# Side-chain swaps in a minibinder against RsfS

The starting design is a 76-residue minibinder that lays two helices against ribosomal silencing factor RsfS from Megalodesulfovibrio gigas. All structures and outcomes here are computed predictions, and no affinity has been measured.

Target sequence: MTHTQHKYNAMPFDEKARLLAARLHDKQADEPIGLILRGRSAATDAMLIATAKTQRHAQALADAVTELAREQNLEVLGVEGYKAGQWVLMDLNDVLVHIFTGDMRRLFNLEGLWLQVPRMDLALPDSSRPAAPESAQSTQDTQDAQDADA

Starting binder sequence: SEEDERDLKDVEDLKRMIRRLREKAAETYKKVKASSGGGSSDESAEYRKELMQYLLQLKIVDYYLRRVLRRIAARQ

Here is the predicted structure of the unmutated complex.
Amino acid sequence: MTHTQHKYNAMPFDEKARLLAARLHDKQADEPIGLILRGRSAATDAMLIATAKTQRHAQALADAVTELAREQNLEVLGVEGYKAGQWVLMDLNDVLVHIFTGDMRRLFNLEGLWLQVPRMDLALPDSSRPAAPESAQSTQDTQDAQDADA
Amino acid sequence: SEEDERDLKDVEDLKRMIRRLREKAAETYKKVKASSGGGSSDESAEYRKELMQYLLQLKIVDYYLRRVLRRIAARQ
């Protein structure tokens, strides 16, 4: 019988937020953003906000955050709102993750509550740097160019 | 300690945010009442949406305040 206890990973908050955002992005969350709150008297060092397409998708995103935390040995201090799936808050100590459905994100407007805080560069493929030529907002119209030839 | 001073400042800042949000909610509520008596339905709907936003923001800031208070209590 083993009784081993492990310390949680002391990952820096900015690395933690970027890993979380990458996992949310990989699971199809929309518009993830990070707010740097360290030094701003906000009770945490960073806030990560992302949008789920549906209530069920919000639950799946929360599950993905929980699994990432397990993989990286990060502590999850609390999860609120999971069952309803309209606003899920996950407390990873120095990073708080907010997963909203689109309507709830607009209503909460957390970004407006902390207007003067810096945004974190999340280094995500879609939201943080130019896409490869063709994929940008090119009138991807569609042609679904992807369907036709790529 | 430095951690205690940071937490106490956070408590004061979060309480100040709560007071401002309560004031904005009260002011917006007055506009909701006034617009439902004579304004257009679009105008009243906009004020109700704004009011809901302040109330939801209050819930989040209150959560953060309770988080800090728990952290302070856990150290003593």
């Amino acid at each position: 019988m083993t009784h081993t206890q492990h310390k949680y990973n002391a990952m820096p908050f900015d690395e933690k937020a970027r890993l979380l955002a990458a996992r949310l992005h990989d699971k199809q969350a929309d518009e993830p953003i990070g707010l740097i709150l360290r030094g701003r008297s906000a009770a945490t060092d960073a806030m990560l906000i992302a949008t789920a397409k549906t209530q069920r998708h919000a639950q799946a995103l929360a599950d993905a955050v929980t699994e990432l935390a397990r993989e990286q040995n990060l502590e999850v201090l609390g999860v609120e709102g999971y069952k309803a799936g309209q606003w899920v808050l996950m407390d990873l100590n120095d990073v708080l993750v907010h997963i909203f459905t689109g309507d709830m994100r607009r209503l909460f407007n957390l970004e407006g509550l902390w207007l003067q805080v810096p945004r974190m560069d999340l280094a995500l493929p879609d939201s943080s740097r130019p896409a490869a030529p063709e994929s940008a907002q090119s009138t991807q119209d569609t042609q679904d160019a992807q369907d036709a030839d790529a | 300690s430095e951690e205690d001073e940071r937490d106490l400042k956070d408590v004061e800042d979060l309480k100040r945010m709560i007071r401002r949000l309560r004031e904005k909610a009260a002011e917006t509520y007055k506009k909701v009442k006034a617009s439902s008596g004579g304004g257009s339905s679009d105008e009243s709907a906009e004020y109700r949406k704004e009011l809901m936003q302040y109330l939801l923001q209050l819930k989040i800031v209150d959560y953060y305040l309770r988080r800090v208070l728990r952290r302070i209590a856990a150290r003593q």

The binder's second helix makes most of the contacts. Its Gln53, Leu56 and Gln57 meet the target stretch from Leu107 to Leu113. Its Ile60 and Tyr64 rest on a largely nonpolar surface that includes target Met47, Trp87, His98 and Trp114, and its Arg67 forms a salt bridge with target Asp91. The first helix touches target Ser41, Asp45, Leu113 and Trp114. Each trial swaps binder residues in the running best, initially this design, and is compared with it.

Trial 1. Gln57Arg greatly reduces predicted binding. Like the glutamine, the arginine hydrogen-bonds to the backbone of target Phe108 and Asn109, but it packs against Phe108 instead of Leu113. Losing Leu113 may matter, though so small a shift hardly explains so large a drop.

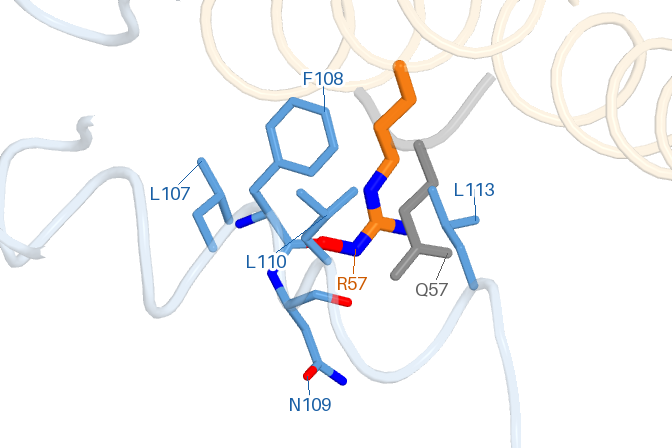
Gln57Arg near target Phe108, Asn109 and Leu113, with the old side chain gray, the new one orange and target residues blue. Here and below, any dashes link polar atoms that lie close in one sampled model; some don't hold up in repeat predictions, and the text doesn't count them.

Trial 2. With Asp10Ser, predicted binding is essentially unchanged. The aspartate rests against target Ser41, whereas the smaller serine touches Ala42 and hydrogen-bonds to its backbone. Binder Asp13 meanwhile loses its hydrogen bond to Ser41, so gain and loss may cancel. The starting design remains the running best.

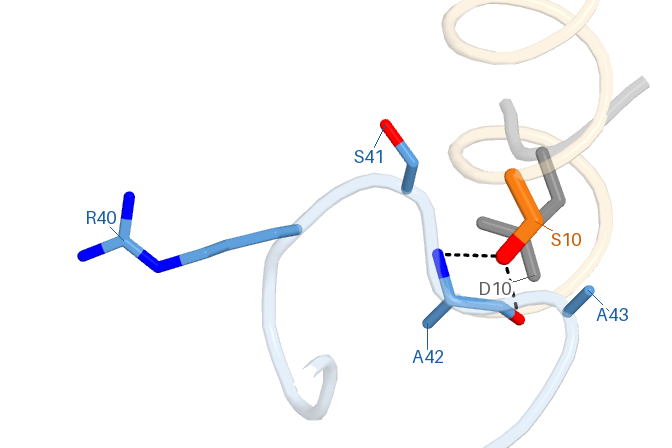
Asp10Ser beside target Arg40, Ser41, Ala42 and Ala43.

Trial 3. Leu56Val/Tyr64Arg/Arg67Ala sharply reduces predicted binding, and the binder can no longer be placed reliably. The swaps shorten a side chain that covered target Leu107 and Phe108, bring charge to the surface around Met47 and Trp114, and remove the partner of Asp91. Any of these could be responsible.

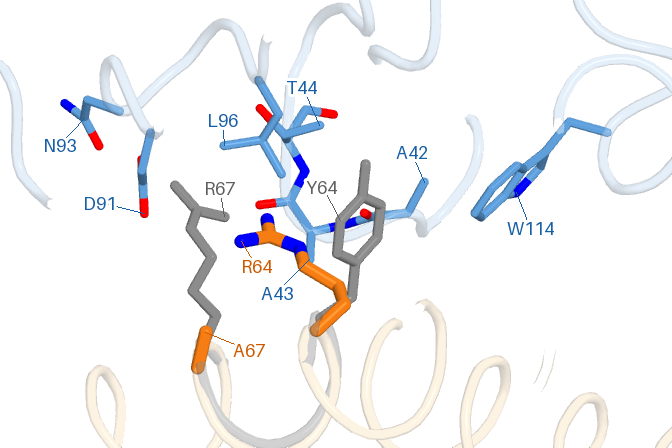
Tyr64Arg and Arg67Ala laid onto the earlier design's pose, near target Ala43, Asp91, Leu96 and Trp114.

Trial 4. Predicted binding is also greatly reduced by Asp10Glu/Leu14Phe/Arg67Glu, which yields no trustworthy model of the complex. Glutamate at 67 would put a negative charge beside target Asp91, replacing attraction with repulsion. That is a plausible cause, but the larger side chains at 10 and 14, near target Ser41, may contribute.

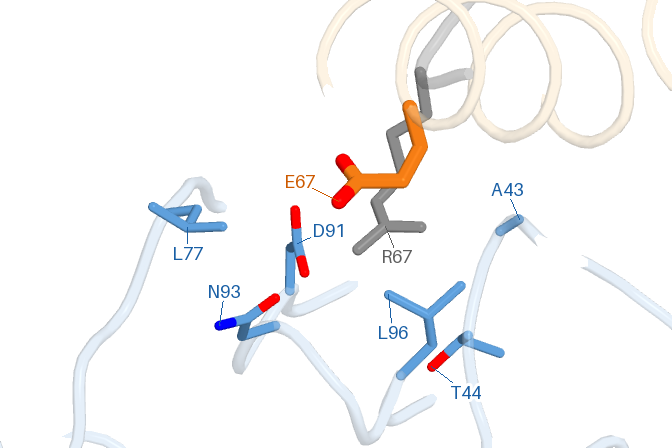
Arg67Glu near target Ala43, Asp91, Asn93 and Leu96.

Trial 5. Arg6Phe/Asp10Ser/Tyr64Met improves predicted binding and becomes the running best. Position 6 gives up a salt bridge with target Asp45 to lie along the loop from Gly39 to Ala42, and Ser10 again bonds to the Ala42 backbone. Met64 loses the tyrosine's hydrogen bond to target His98, keeps Met47 and Trp114, and adds Ala43; its flexible, nonpolar chain may fit this surface better. Asp10Ser was neutral alone, which points to the other swaps or the combination without singling one out.

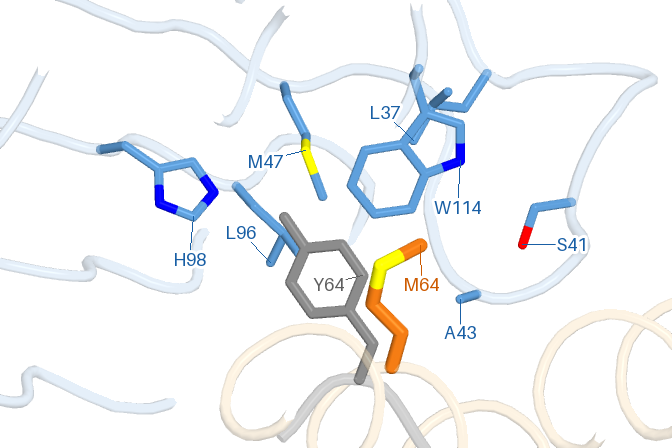
Tyr64Met among target Ala43, Met47, Leu96, His98 and Trp114.

Trial 6. Leu14His/Met52Glu/Gln57Met reduces predicted binding. His14 gains a hydrogen bond to target Ser41, and Glu52 still touches Leu107, though now with a charged side chain. Met57 stays against target Phe108 and Leu113 but cannot donate the glutamine's hydrogen bond to the Phe108 backbone, and binder Leu56 slips off Leu107. These losses may outweigh the new bond, but the swaps cannot be judged separately.

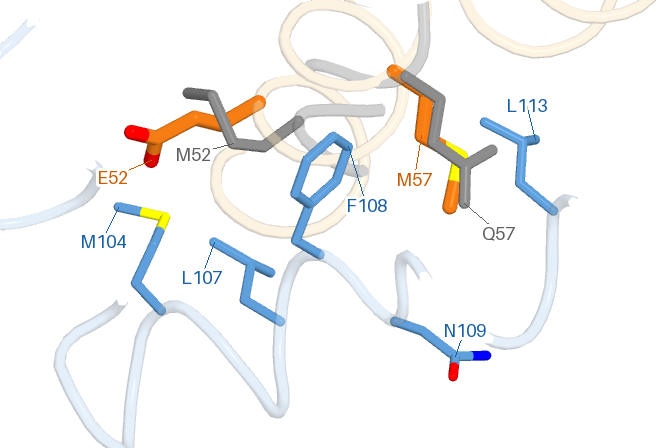
Gln57Met and Met52Glu near target Leu107, Phe108, Asn109 and Leu113.

Trial 7. Met64Arg, on its own, greatly reduces predicted binding and leaves the binder's position uncertain. The methionine sits against target Ala43, Met47 and Trp114, where an arginine would probably have to bury its charge. This suggests that Arg64 could have been enough to cause the drop in trial 3.

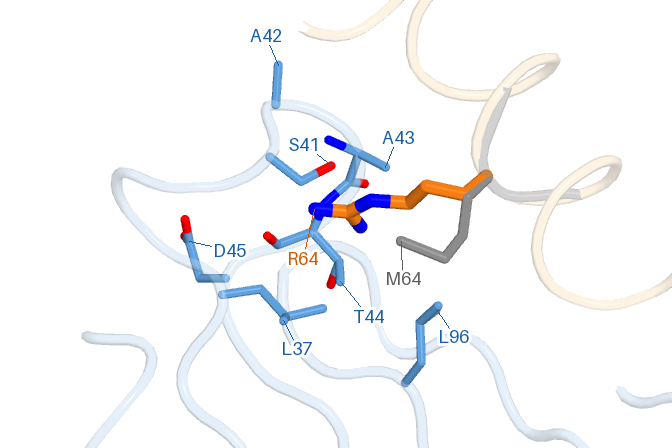
Met64Arg laid onto the earlier design's pose, near target Leu37, Ala43, Asp45 and Leu96.

Trial 8. Predicted binding is improved by Ile60Leu, which is carried forward. The side chain keeps target Trp87, His98 and Phe108 and exchanges Leu89 for Met47. Leucine has the size of isoleucine but branches farther from the backbone, so the gain probably comes from shape. The first helix also shifts its contacts: Asp13 regains target Ser41, while Ser10 loses its bond to Ala42.

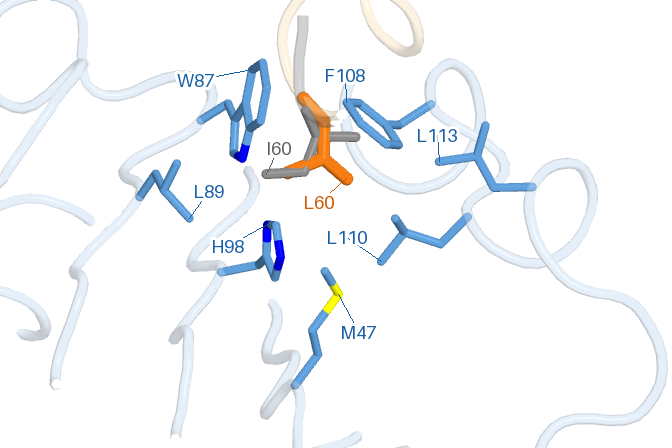
Ile60Leu among target Met47, Trp87, Leu89, His98 and Phe108.

Trial 9. Gln53Phe/Leu56His/Arg66Lys leaves predicted binding much reduced. Phe53 packs against target Leu107 and Phe108 but lacks the glutamine's hydrogen bond to the Leu107 backbone. His56 keeps target Trp87 and Phe108 while losing Met104 and Leu107, and a polar ring may suit this greasy patch poorly. Arg66 only grazed target Glu80, so the swaps at 53 and 56 are the likelier causes.

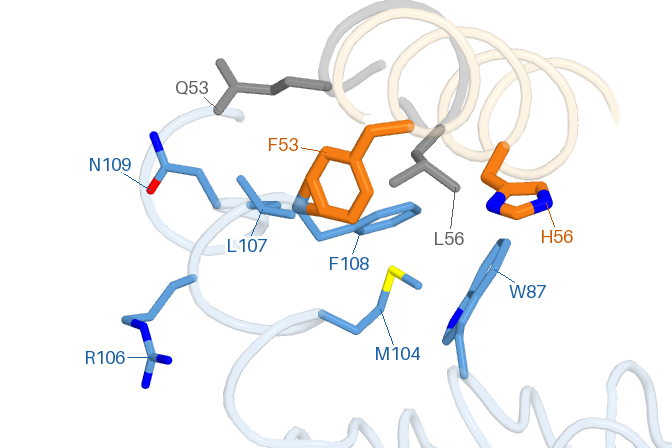
Leu56His and Gln53Phe near target Trp87, Met104, Leu107 and Phe108.

Trial 10. Lys49Glu leaves predicted binding about unchanged and is not kept. The lysine only brushes target Leu107, and the glutamate rests against it. Tolerance of a charge reversal suggests that this position lies at the edge of the interface.

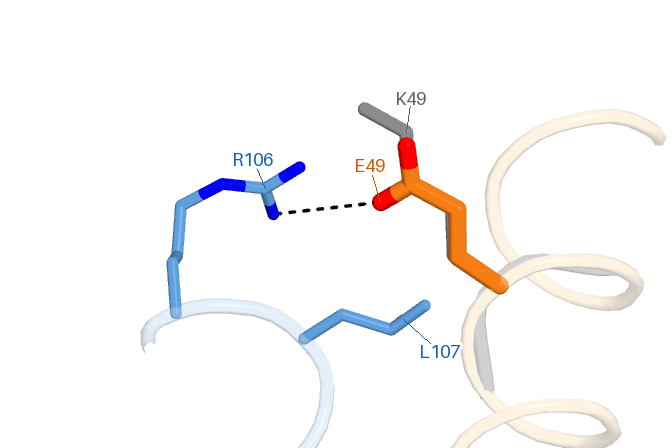
Lys49Glu beside target Arg106 and Leu107.

Trial 11. Arg67Lys improves predicted binding, giving a new running best. Lysine preserves the salt bridge with target Asp91 and the hydrogen bond to the Asn93 backbone. It gives up a bond to the Asn93 side chain, but now touches Ala43 and bonds to its backbone. Its compact charged tip may fit between these loops better than arginine's broad one. Binder Ser10 also recovers its bond to target Ala42 as Asp13 leaves Ser41.

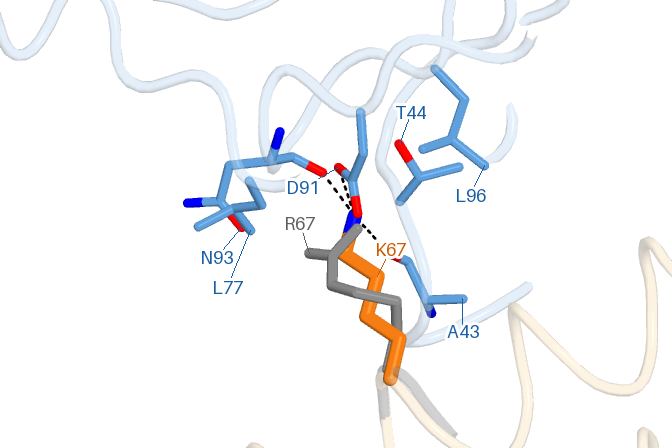
Arg67Lys among target Ala43, Asp91 and Asn93.

Trial 12. With Leu60Asn, predicted binding is greatly reduced. In the running best, the leucine packs against target Met47, Trp87, His98, Phe108 and Trp114; asparagine loses all of these and touches only Leu110. Its amide finds no hydrogen-bond partner on the target, so the swap probably sacrifices nonpolar packing with nothing in return.

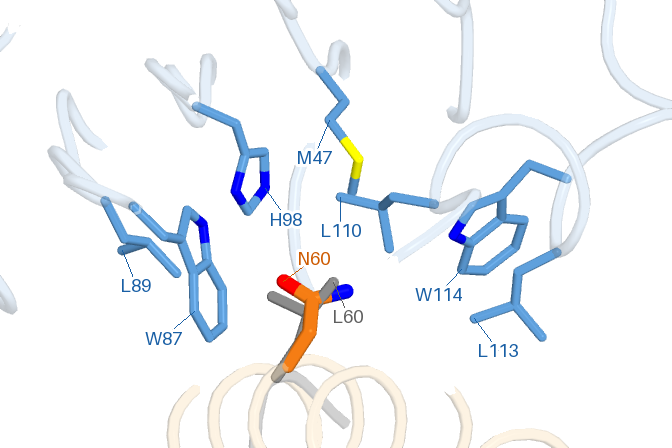
Leu60Asn among target Met47, Trp87, His98, Leu110 and Trp114.

Trial 13. Met64His reduces predicted binding. Histidine keeps target Ala43 and Trp114, adds Ala42 and Leu96, and hydrogen-bonds to the Ala43 backbone, but it loses Met47. Nonpolar packing here seems worth more than an added hydrogen bond. The first helix returns to the contacts seen in trial 8, so that arrangement accompanies both a gain and a loss and explains little.

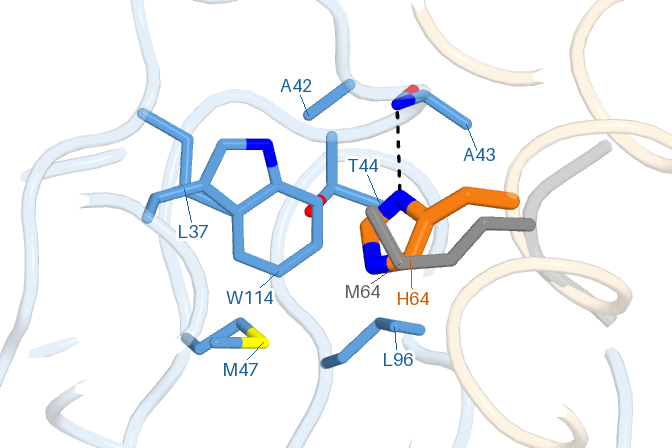
Met64His near target Ala42, Ala43, Met47, Leu96 and Trp114.

Trial 14. Predicted binding is practically unchanged by Met52Thr/Gln53Arg/Arg71Lys, and the running best stands. Thr52 still touches target Leu107. Arg53 keeps the hydrogen bond to the Leu107 backbone and adds contact with Phe108, while Lys71 keeps the bond to the Ala42 backbone but no longer packs there. Each new side chain appears to do roughly the job of the old.

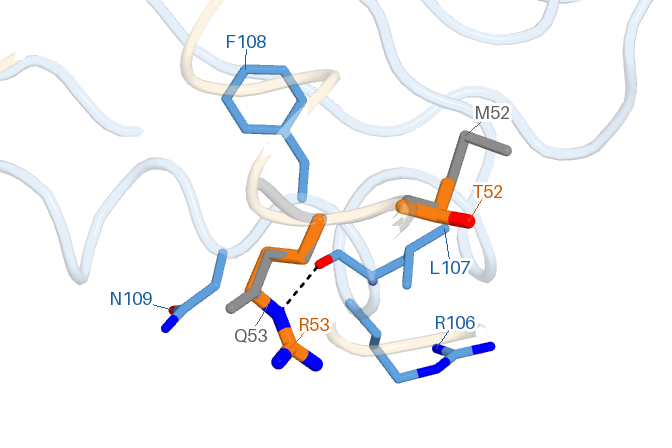
Gln53Arg and Met52Thr near target Arg106, Leu107 and Phe108.

Trial 15. Lys24Arg/Leu56His/Lys67Tyr greatly reduces predicted binding, and no dependable placement emerges. Lys24 had no lasting contact with the target, so the other swaps are more suspect. Histidine again brings polarity to the patch around target Met104 and Phe108, and tyrosine cannot form lysine's salt bridge with Asp91.

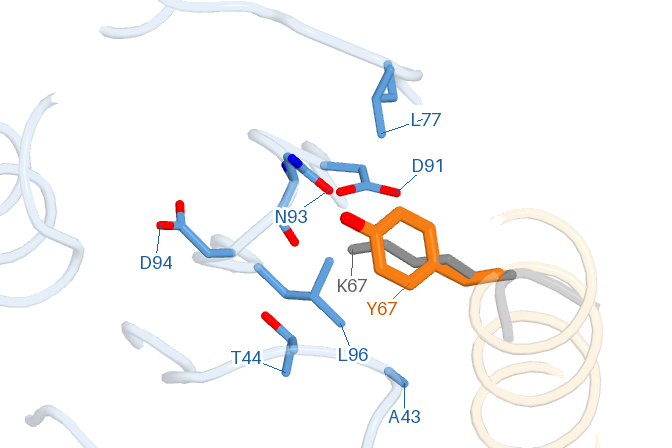
Lys67Tyr laid onto the earlier design's pose, near target Ala43, Asp91 and Asn93.

Trial 16. Gln57Arg, now made in the current running best, leaves predicted binding about unchanged and is not adopted. The arginine keeps the glutamine's bond to the backbone of target Phe108, adds one to that of Asn109, and this time stays against Leu113. That retained contact, or firmer anchoring elsewhere, may explain the contrast with trial 1. A swap's effect can depend on the design that receives it.

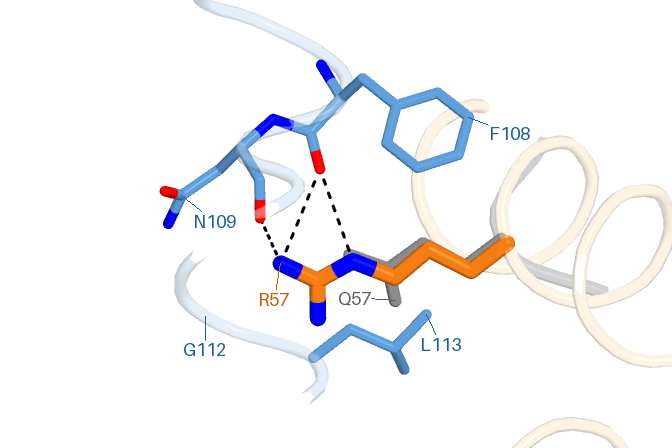
Gln57Arg near target Phe108, Asn109, Gly112 and Leu113.

Trial 17. With Lys59Ile, predicted binding stays essentially unchanged, and the lysine is retained. Both side chains lie against target Trp87, though binder Leu56 loses touch with Met104 after the swap. Lysine's hydrocarbon stem presumably already supplies the packing this position can offer.

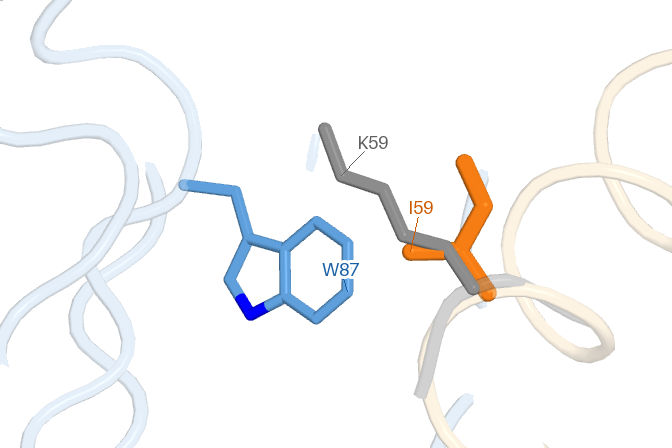
Lys59Ile beside target Trp87.

Trial 18. Gln53Arg alone also leaves predicted binding about unchanged, so the glutamine stays. Arginine packs against target Leu107 and Phe108, here without the hydrogen bond to the Leu107 backbone. That bond therefore seems dispensable, which shifts suspicion in trial 9 toward Leu56His without clearing Gln53Phe.

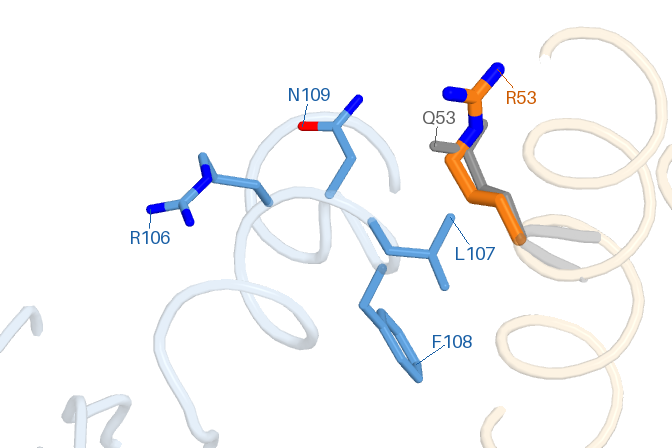
Gln53Arg near target Leu107, Phe108 and Asn109.

Trial 19. Predicted binding is essentially unchanged by Lys49Asp, which is not kept. Like glutamate before it, aspartate settles against target Leu107, which the lysine scarcely reaches. Neither charge seems to be preferred here.

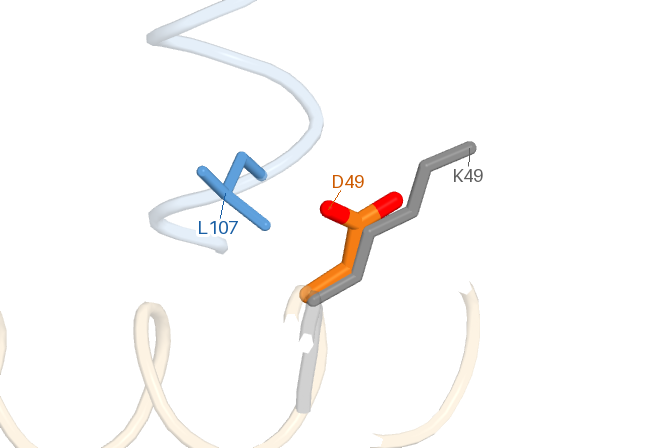
Lys49Asp beside target Leu107.

The best design overall is that of trial 11, carrying Arg6Phe/Asp10Ser/Ile60Leu/Tyr64Met/Arg67Lys. Its predicted binding is greatly improved over the start, and its interface is modelled with confidence.

Final binder sequence: SEEDEFDLKSVEDLKRMIRRLREKAAETYKKVKASSGGGSSDESAEYRKELMQYLLQLKLVDYMLRKVLRRIAARQ

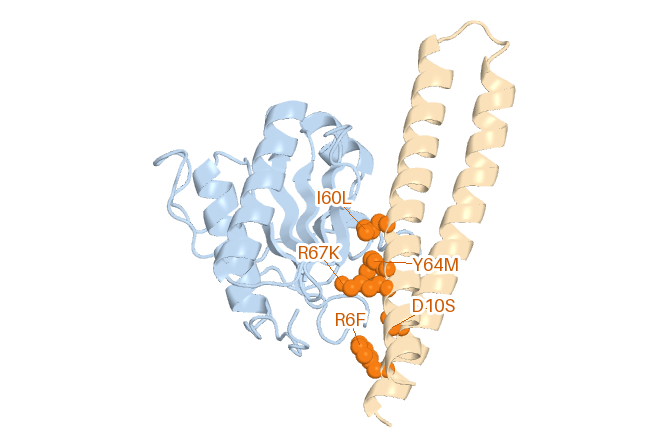
The whole final complex, with the target pale blue, the binder pale orange and side chains that differ from the start shown as orange spheres.

The predictions favor a nonpolar stripe on the binder's second helix, at positions 56, 60 and 64, covering target Met47, Trp87, Met104, Leu107, Phe108 and Trp114. Leucine is preferred at 60 over isoleucine and especially asparagine, and methionine at 64 over histidine and especially arginine. Leucine also seems the safest choice at 56, although it was replaced only in combinations. Polar or charged side chains are best kept out of this stripe, even when they offer a hydrogen bond.

Beside the stripe, the predictions favor a positive charge at binder position 67 to pair with target Asp91, with lysine ahead of arginine; every variant lacking that charge fared much worse, though each carried other swaps. Glutamine at 57, which bonds to the target's Phe108 backbone and covers Leu113, is more dependable than arginine. Binder Phe6 and Ser10 lie along the target's Gly39 to Ala42 loop, with their individual value unproven. Binder positions 49, 52, 53, 59 and 71 tolerate some variation but show no predicted gain from it.